# Shaping a minibinder against ribosomal protein uL3

The target was large ribosomal subunit protein uL3 from Chlamydia felis, possibly a single domain of it: MRSQLSLMGKKEGMIHVFDKDGNLVACSVISMSPNVVSQIKVDSTDGYNAIQMGADEISVPEKTLQKRVNKPILGHFKKSGSRVFRTLKEVRVSEDAVNEASLGSEFGLEVFEDVSSVDISGVSKGKGFQGVMKKFGFRGGPKTHGSGFHRHAGSIGMRSTPGRCFPGSKRPSHMGAVNVTIKNLEVIKIDLEKKVLLVKGAIPGPRGSVVVVRRSSRAKA

The starting design was a 94-residue minibinder: DNERVNRDALEFVRRLFRRFLQDLEEQEDEDEDEEEREEREERIFEEFVDDLREGYDEEYDLTEEQREFIGFFIDLTIEVQEEQAPEFLRRRRQ

Modelled complex:
Amino acid sequence: MRSQLSLMGKKEGMIHVFDKDGNLVACSVISMSPNVVSQIKVDSTDGYNAIQMGADEISVPEKTLQKRVNKPILGHFKKSGSRVFRTLKEVRVSEDAVNEASLGSEFGLEVFEDVSSVDISGVSKGKGFQGVMKKFGFRGGPKTHGSGFHRHAGSIGMRSTPGRCFPGSKRPSHMGAVNVTIKNLEVIKIDLEKKVLLVKGAIPGPRGSVVVVRRSSRAKA
Amino acid sequence: DNERVNRDALEFVRRLFRRFLQDLEEQEDEDEDEEEREEREERIFEEFVDDLREGYDEEYDLTEEQREFIGFFIDLTIEVQEEQAPEFLRRRRQ
Repeated sequence: MRSQLSLMGKKEGMIHVFDKDGNLVACSVISMSPNVVSQIKVDSTDGYNAIQMGADEISVPEKTLQKRVNKPILGHFKKSGSRVFRTLKEVRVSEDAVNEASLGSEFGLEVFEDVSSVDISGVSKGKGFQGVMKKFGFRGGPKTHGSGFHRHAGSIGMRSTPGRCFPGSKRPSHMGAVNVTIKNLEVIKIDLEKKVLLVKGAIPGPRGSVVVVRRSSRAKA
Repeated sequence: DNERVNRDALEFVRRLFRRFLQDLEEQEDEDEDEEEREEREERIFEEFVDDLREGYDEEYDLTEEQREFIGFFIDLTIEVQEEQAPEFLRRRRQ
């Protein structure tokens, strides 16, 4: 079961350390509160086998909680024992794993102690207008917002005509927030007391964002 | 603000790493036996750790929140360096 789990953590920032060879390397710091089983889905009832995990528990009085979360979300958590989590994620698992699972079970960084590398997923902020300009090369022109050129009556001009076939004026919405996975990140340290994972290199997403950590499929023990 | 403070802490740590490496090289004594060398290297490493632990307060004018934030990353840096230093120093001696 543990080998199939993906756990939610938080990107805290980066540190610099020197490795055993004396090279200065950047490492990403990921904090991980216990992930709690909030729902178990079975093939016979739900059409597939999965475990839903909650992270970042909200521990406020019920009155305050009603102000901060929608009623349907509160109803969901009341079924799972009245624990409320800021983030939920479902992980598809085997039938055997579902049969072993129990509501309220907690999982943390201990699931990764036996591997030397992990895969980390997050949601990038996207490139926006700046990303598009880098892709097409740079021009020494004036600074613009994505629509900082003149509007033009009539037929198309590259900088002037709104809403029609001019490149550069459309923000590519498909370049917005996307799920990115970086595979085979070397594990530098796991600290179970501080609930921190250190991996070599950068991870996706801005500081403070949720990342999903899973065991690498090609890792050698 | 926490991003800026984190960047300043990274640069502070980088400067201390370079100084630590410099001290190891400059204080090398060819007449030492192995025990004396290990004691010197351990002392130089302990100075590096002390500088990490204390020096960011002296160099930066931090609020209490910023100090706690930086302290978390500095403590983590120290823990990793303490774990890796024996192997690093052993490899350097070869």

The site lay mainly on the target's strands. It combined nonpolar side chains, including I15, V17, F18, L24, V29, V196 and L198, with polar and charged ones such as H16, K20, K189, K194 and R207. The binder met this surface chiefly through helices 1 and 3, with a smaller contribution from helix 2.

All structures and outcomes here are a structural model's predictions, plausible but untested by experiment. Each mutant was made from the baseline, meaning the best design up to that point, and compared with it.

## The surface around target H16 and F18

The first mutation, F to L at position 17 in helix 1, was expected to make little difference. The phenylalanine had rested against target F18 and L24. Leucine kept both partners and added target V17, while binder L21 reached target F18 and binder R14 formed a hydrogen bond with target H16. A smaller hydrophobic side chain apparently sufficed in this setting, but it offered no advantage and was not kept.

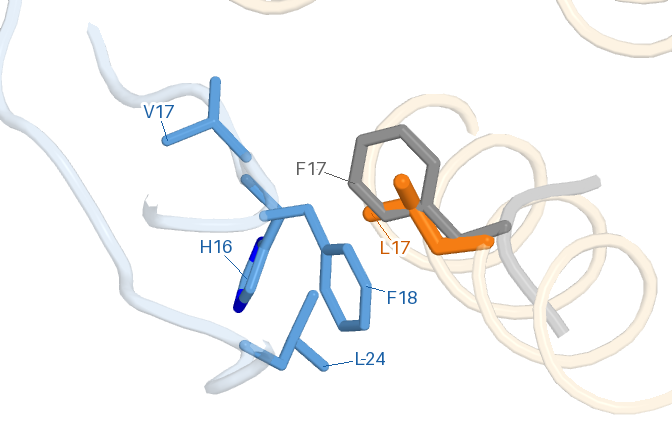
F to L at binder position 17, with the old side chain in gray, the new one in orange, and target H16, V17, F18 and L24 in blue. Only one of the repeated predictions is pictured each time, with dashes for its possible hydrogen bonds; the text goes by what most predictions agree on, which may be fewer bonds.

Changing F to H at position 88 in helix 3 was expected to hurt. The phenylalanine had lain against target F18, K20 and G22, whereas the histidine mutant could not be placed on the target with confidence. A smaller, more polar ring may suit that patch poorly, though no reliable contacts were available to check the idea. F88 stayed.

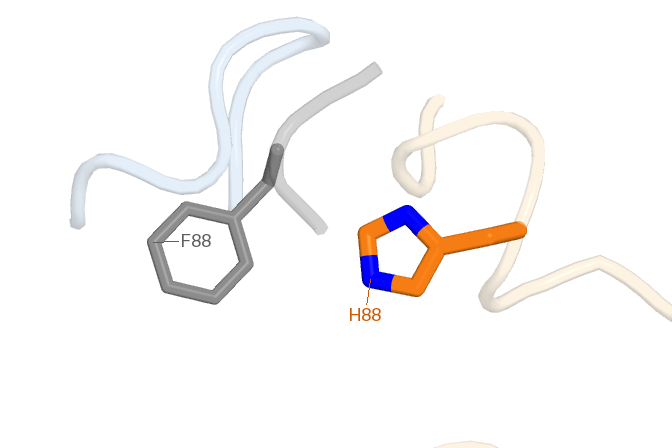
F to H at binder position 88, with the old binder overlaid on the new pose.

A slight benefit was expected from L to Q at position 10 in helix 1. Like the leucine, glutamine touched target I15 and H16, but its amide also formed hydrogen bonds with the backbone and side chain of H16. Binder R14 gained packing and a hydrogen bond with the same histidine. Glutamine probably suited this spot because it could cover the surface while pairing with its polar groups. This mutant became the baseline.

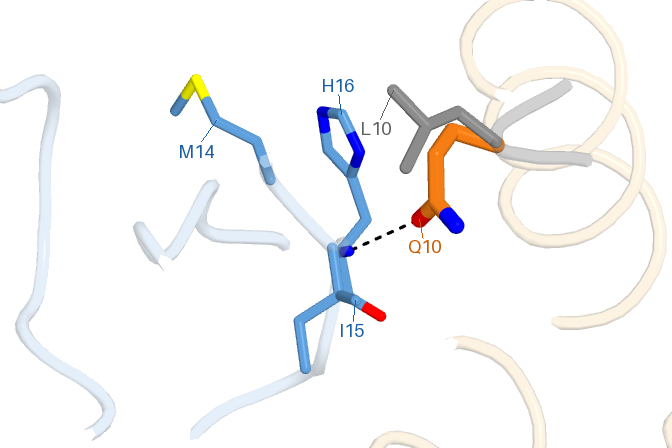
L to Q at binder position 10, beside target M14, I15 and H16.

The mutation F to L at position 17 was then repeated with Q10 present, and this time it was expected to hurt. Leucine kept target F18 and L24 and exchanged target G22 for H16. Elsewhere, binder Q10 lost its packing and side-chain hydrogen bond with target H16, and binder F48 left target F18. New contacts, including hydrogen bonds from binder E3 and N6 to target R207, apparently did not compensate, and F17 was retained. The same mutation could thus fare differently once another residue on its helix had changed.

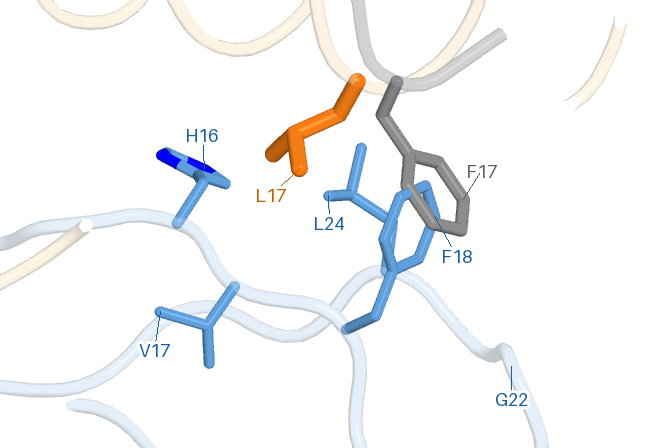
F to L at binder position 17, among target H16, V17, F18, G22 and L24.

## The charged loops and the neighboring strand

Shortening E to D at position 3 in helix 1 was expected to be neutral. The glutamate had only grazed target R207, while aspartate formed a salt bridge with it. Binder N2 also settled against that arginine, and binder V13 against target H16. Exposed salt bridges often yield little because both charges already interact well with water, which may have been the case here. The baseline was unchanged.

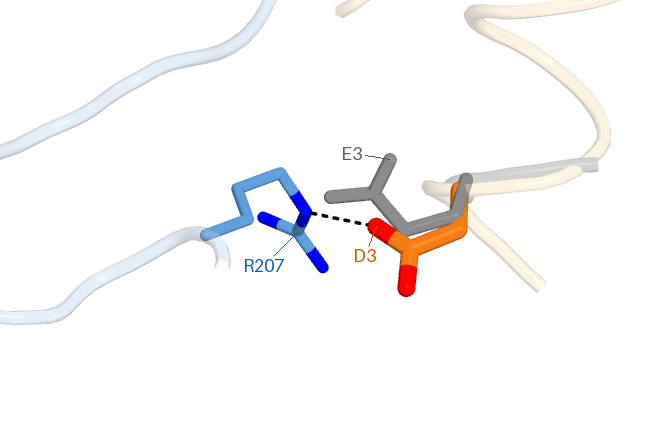
E to D at binder position 3, with target R207.

The mutant carrying Q to Y at position 81 in helix 3 was expected to fare worse. Glutamine had contacted target V17 and F18 and formed a hydrogen bond with the F18 backbone. Tyrosine preserved the packing without the bond, and binder Q10 and R14 both lost contacts with target H16. The bulky ring may have disturbed the seating of helix 1, so the missing backbone bond need not have been the cause. The mutation was dropped.

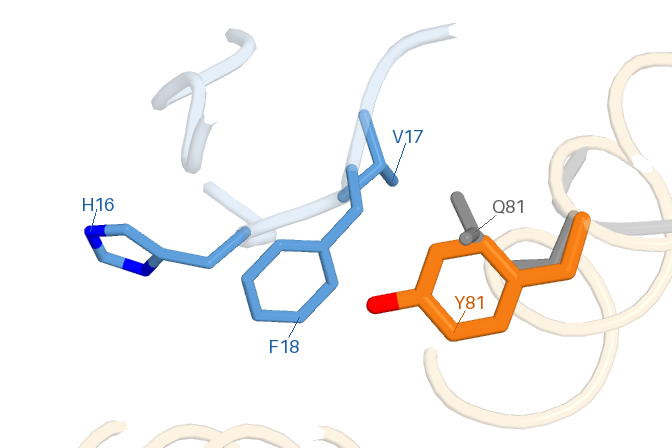
Q to Y at binder position 81, near target H16, V17 and F18.

Neither help nor harm was expected from R to Q at position 91 in helix 3. Arginine had leaned on target K20 and formed a salt bridge with target D21, whereas glutamine scarcely reached either. Binder F17 gained contact with target H16 and V17, while binder F20 and F48 lost theirs with target F18. The salt bridge seemed dispensable, but with nothing gained overall, R91 remained.

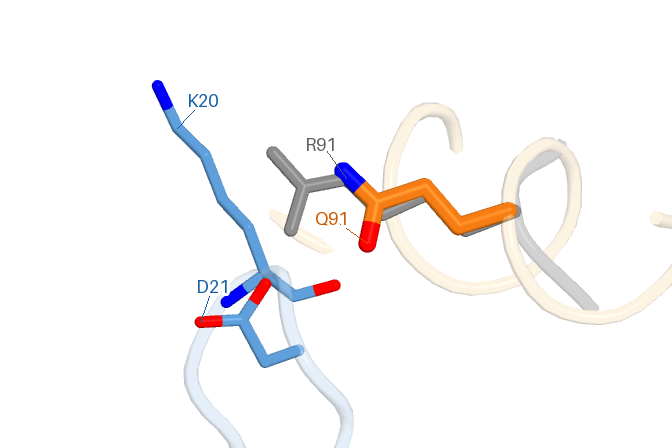
R to Q at binder position 91, with target K20 and D21 and the old binder overlaid on the new pose.

Mutating Q to K at position 84 in helix 3 was expected to hurt slightly. Glutamine had brushed target F18, D19, K20 and I188, and lysine found no lasting partner. Binder E87, F88 and R91 all stopped packing against target K20, although binder Q81 and R91 gained hydrogen bonds to the target backbone. An added positive charge near target K20 may have unsettled that loop. The baseline kept Q84.

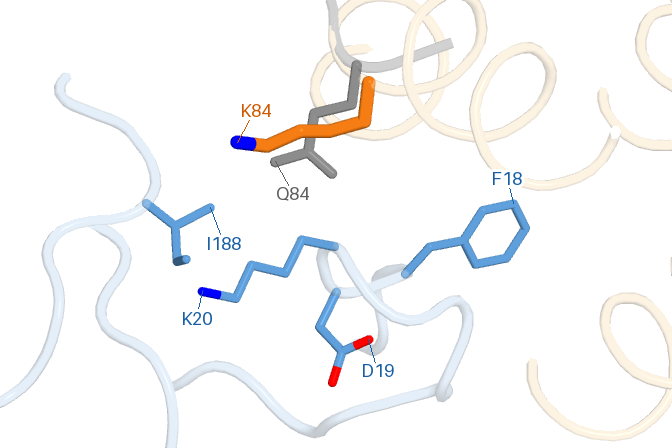
Q to K at binder position 84, with target F18, D19, K20 and I188.

## The nonpolar patches at target I15 and F18

The mutation F to E at position 48 in helix 2 was expected to hurt greatly. Phenylalanine had touched target F18, and with glutamate the model found no dependable arrangement of the complex. Loss of that contact alone was an unlikely explanation, since the position 91 mutant had lost it without penalty. More plausibly, a charge among hydrophobic side chains disrupted the interface or the binder's own core. F48 was retained.

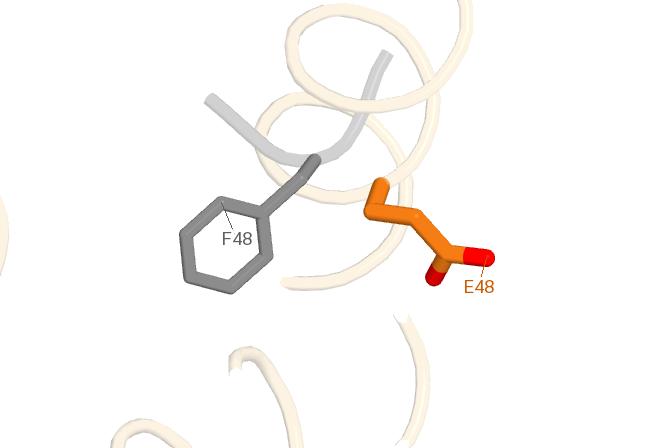
F to E at binder position 48, with the old binder overlaid on the new pose.

Exchanging F to T at position 73 in helix 3 was expected to do harm. The ring had spanned target E12, G13, I15 and V29, but threonine reached only I15. Binder Q10 also lost a hydrogen bond to target H16, and binder F20 and F48 parted from target F18. Glycine leaves the backbone exposed for a flat ring to lie on, and threonine was probably too short to cover that area. F73 stayed in place.

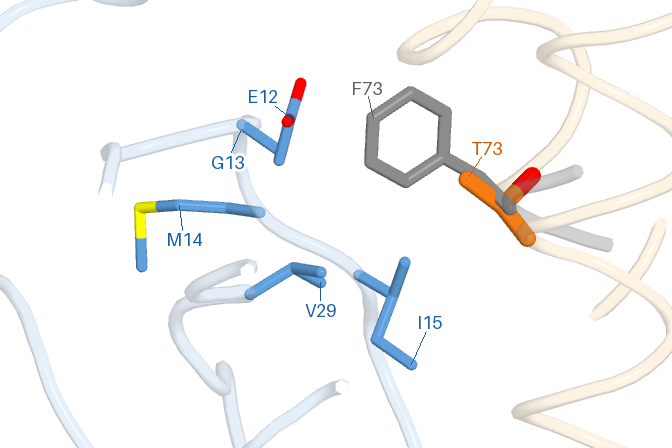
F to T at binder position 73, with target E12, G13, M14, I15 and V29.

The change of Q to I at position 81 was expected to help slightly. Like tyrosine, isoleucine kept contact with target V17 and F18 while giving up the backbone hydrogen bond. Here, however, binder Q84 took over bonding to the target F18 backbone. Binder F45 met target F18 as binder F20 and F48 withdrew, and binder L76 gained target I15. A compact hydrophobic residue seemed to fit where a large ring had not, perhaps aided by its neighbor satisfying the backbone. I81 joined Q10 in the baseline.

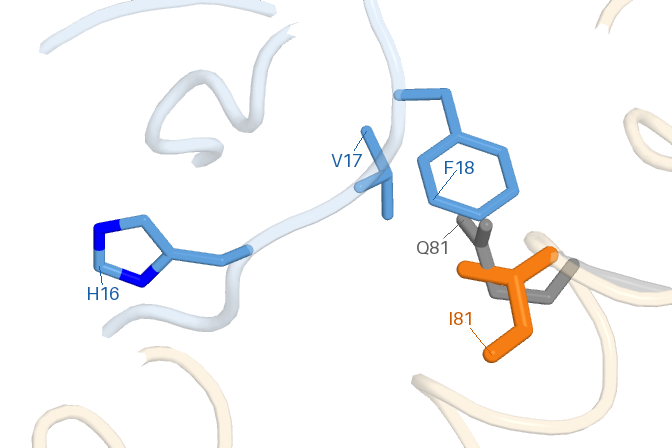
Q to I at binder position 81, near target H16, V17 and F18.

A setback was expected from F to V at position 45 in helix 2. Phenylalanine had reached target F18 in the new baseline, but valine made no persistent contact with the target. Binder I81 also lost target V17, and binder Q10 traded a hydrogen bond with target H16 for one with the target M14 backbone. Although binder F20 returned to target F18, the shorter side chain probably left the cluster less well filled. The mutant was set aside.

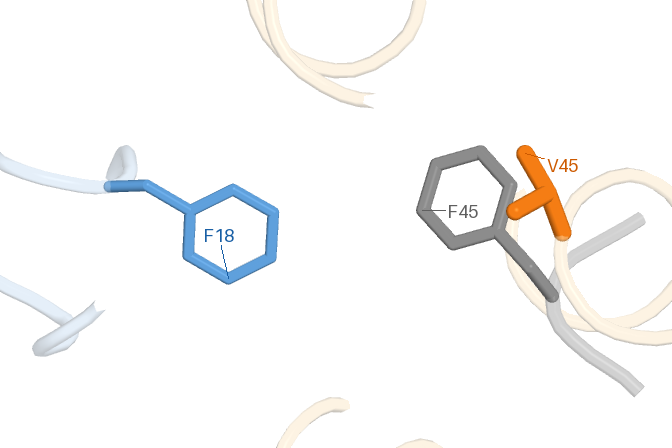
F to V at binder position 45, with target F18.

The mutation Q to L at position 84 was expected to hurt. Leucine touched more of the target, adding D19 and K20 to F18, but could not make glutamine's hydrogen bond to the F18 backbone. Binder F45 also lost target F18, and binder F73 lost target G13. With isoleucine at position 81, the amide of Q84 may have mattered more than extra packing, because covering a backbone polar group without a partner is costly. Q84 was kept.

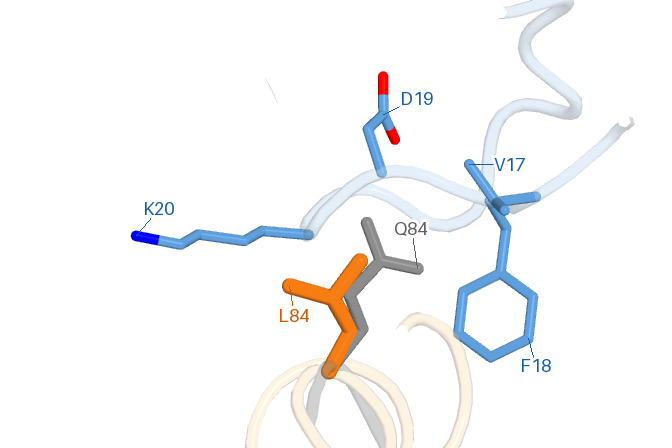
Q to L at binder position 84, beside target V17, F18, D19 and K20.

## The periphery of the interface

Changing N to L at position 2 in helix 1 was expected to help. Asparagine had made only glancing contact with target R207, whereas leucine packed against it, with no contact changes elsewhere. Arginine has a hydrocarbon stem and a flat end group, both of which can support a nonpolar neighbor, and this likely accounted for the gain. L2 was carried into the baseline.

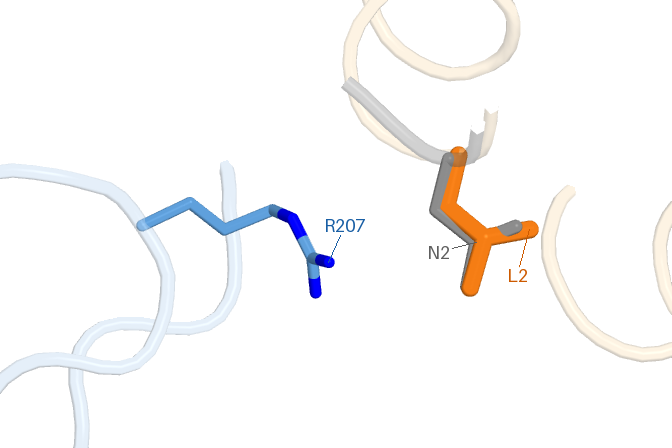
N to L at binder position 2, with target R207.

No appreciable effect was expected from E to R at position 42 in helix 2. Neither side chain engaged the target consistently, which probably explained why reversing the charge mattered so little. Binder R91 lost a hydrogen bond to the target K20 backbone without evident cost. The mutation was not adopted.

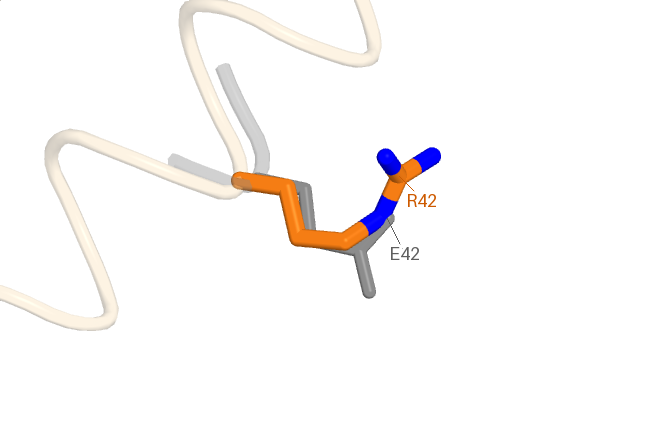
E to R at binder position 42, in close-up.

## The interface as a whole

The best design combined N to L at position 2, L to Q at position 10 and Q to I at position 81: DLERVNRDAQEFVRRLFRRFLQDLEEQEDEDEDEEEREEREERIFEEFVDDLREGYDEEYDLTEEQREFIGFFIDLTIEVIEEQAPEFLRRRRQ

It was predicted to be far better than the starting design, and its modelled interface was of moderate confidence.

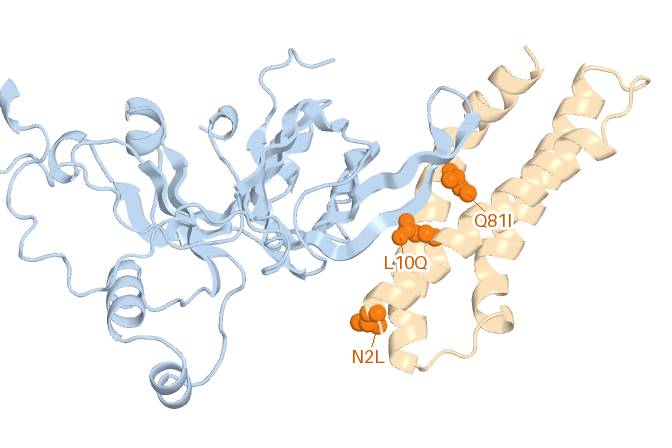
The final complex, with the target in pale blue, the binder in pale orange, and side chains that differ from the start as orange spheres.

The predictions favored a binder that surrounded target F18 with hydrophobic side chains: phenylalanines at positions 17, 45 and 88, and a compact isoleucine at 81. Binder F73 covered the patch around target G13 and I15, next to binder F72 and L76, whose packing on target V29 and V196 was never probed by mutation. Glutamine was preferred where the target offered hydrogen-bond partners, at binder position 10 for H16 and at 84 for the F18 backbone. At the edge, leucine at binder position 2 against target R207 was favored, while adding or removing a salt bridge to the target's loops changed little.

The predictions argued most strongly against a negative charge in place of binder F48. They also disfavored shrinking the rings at 45 and 73, or at 17 once Q10 was present, along with histidine at 88, tyrosine at 81, and lysine or leucine at 84.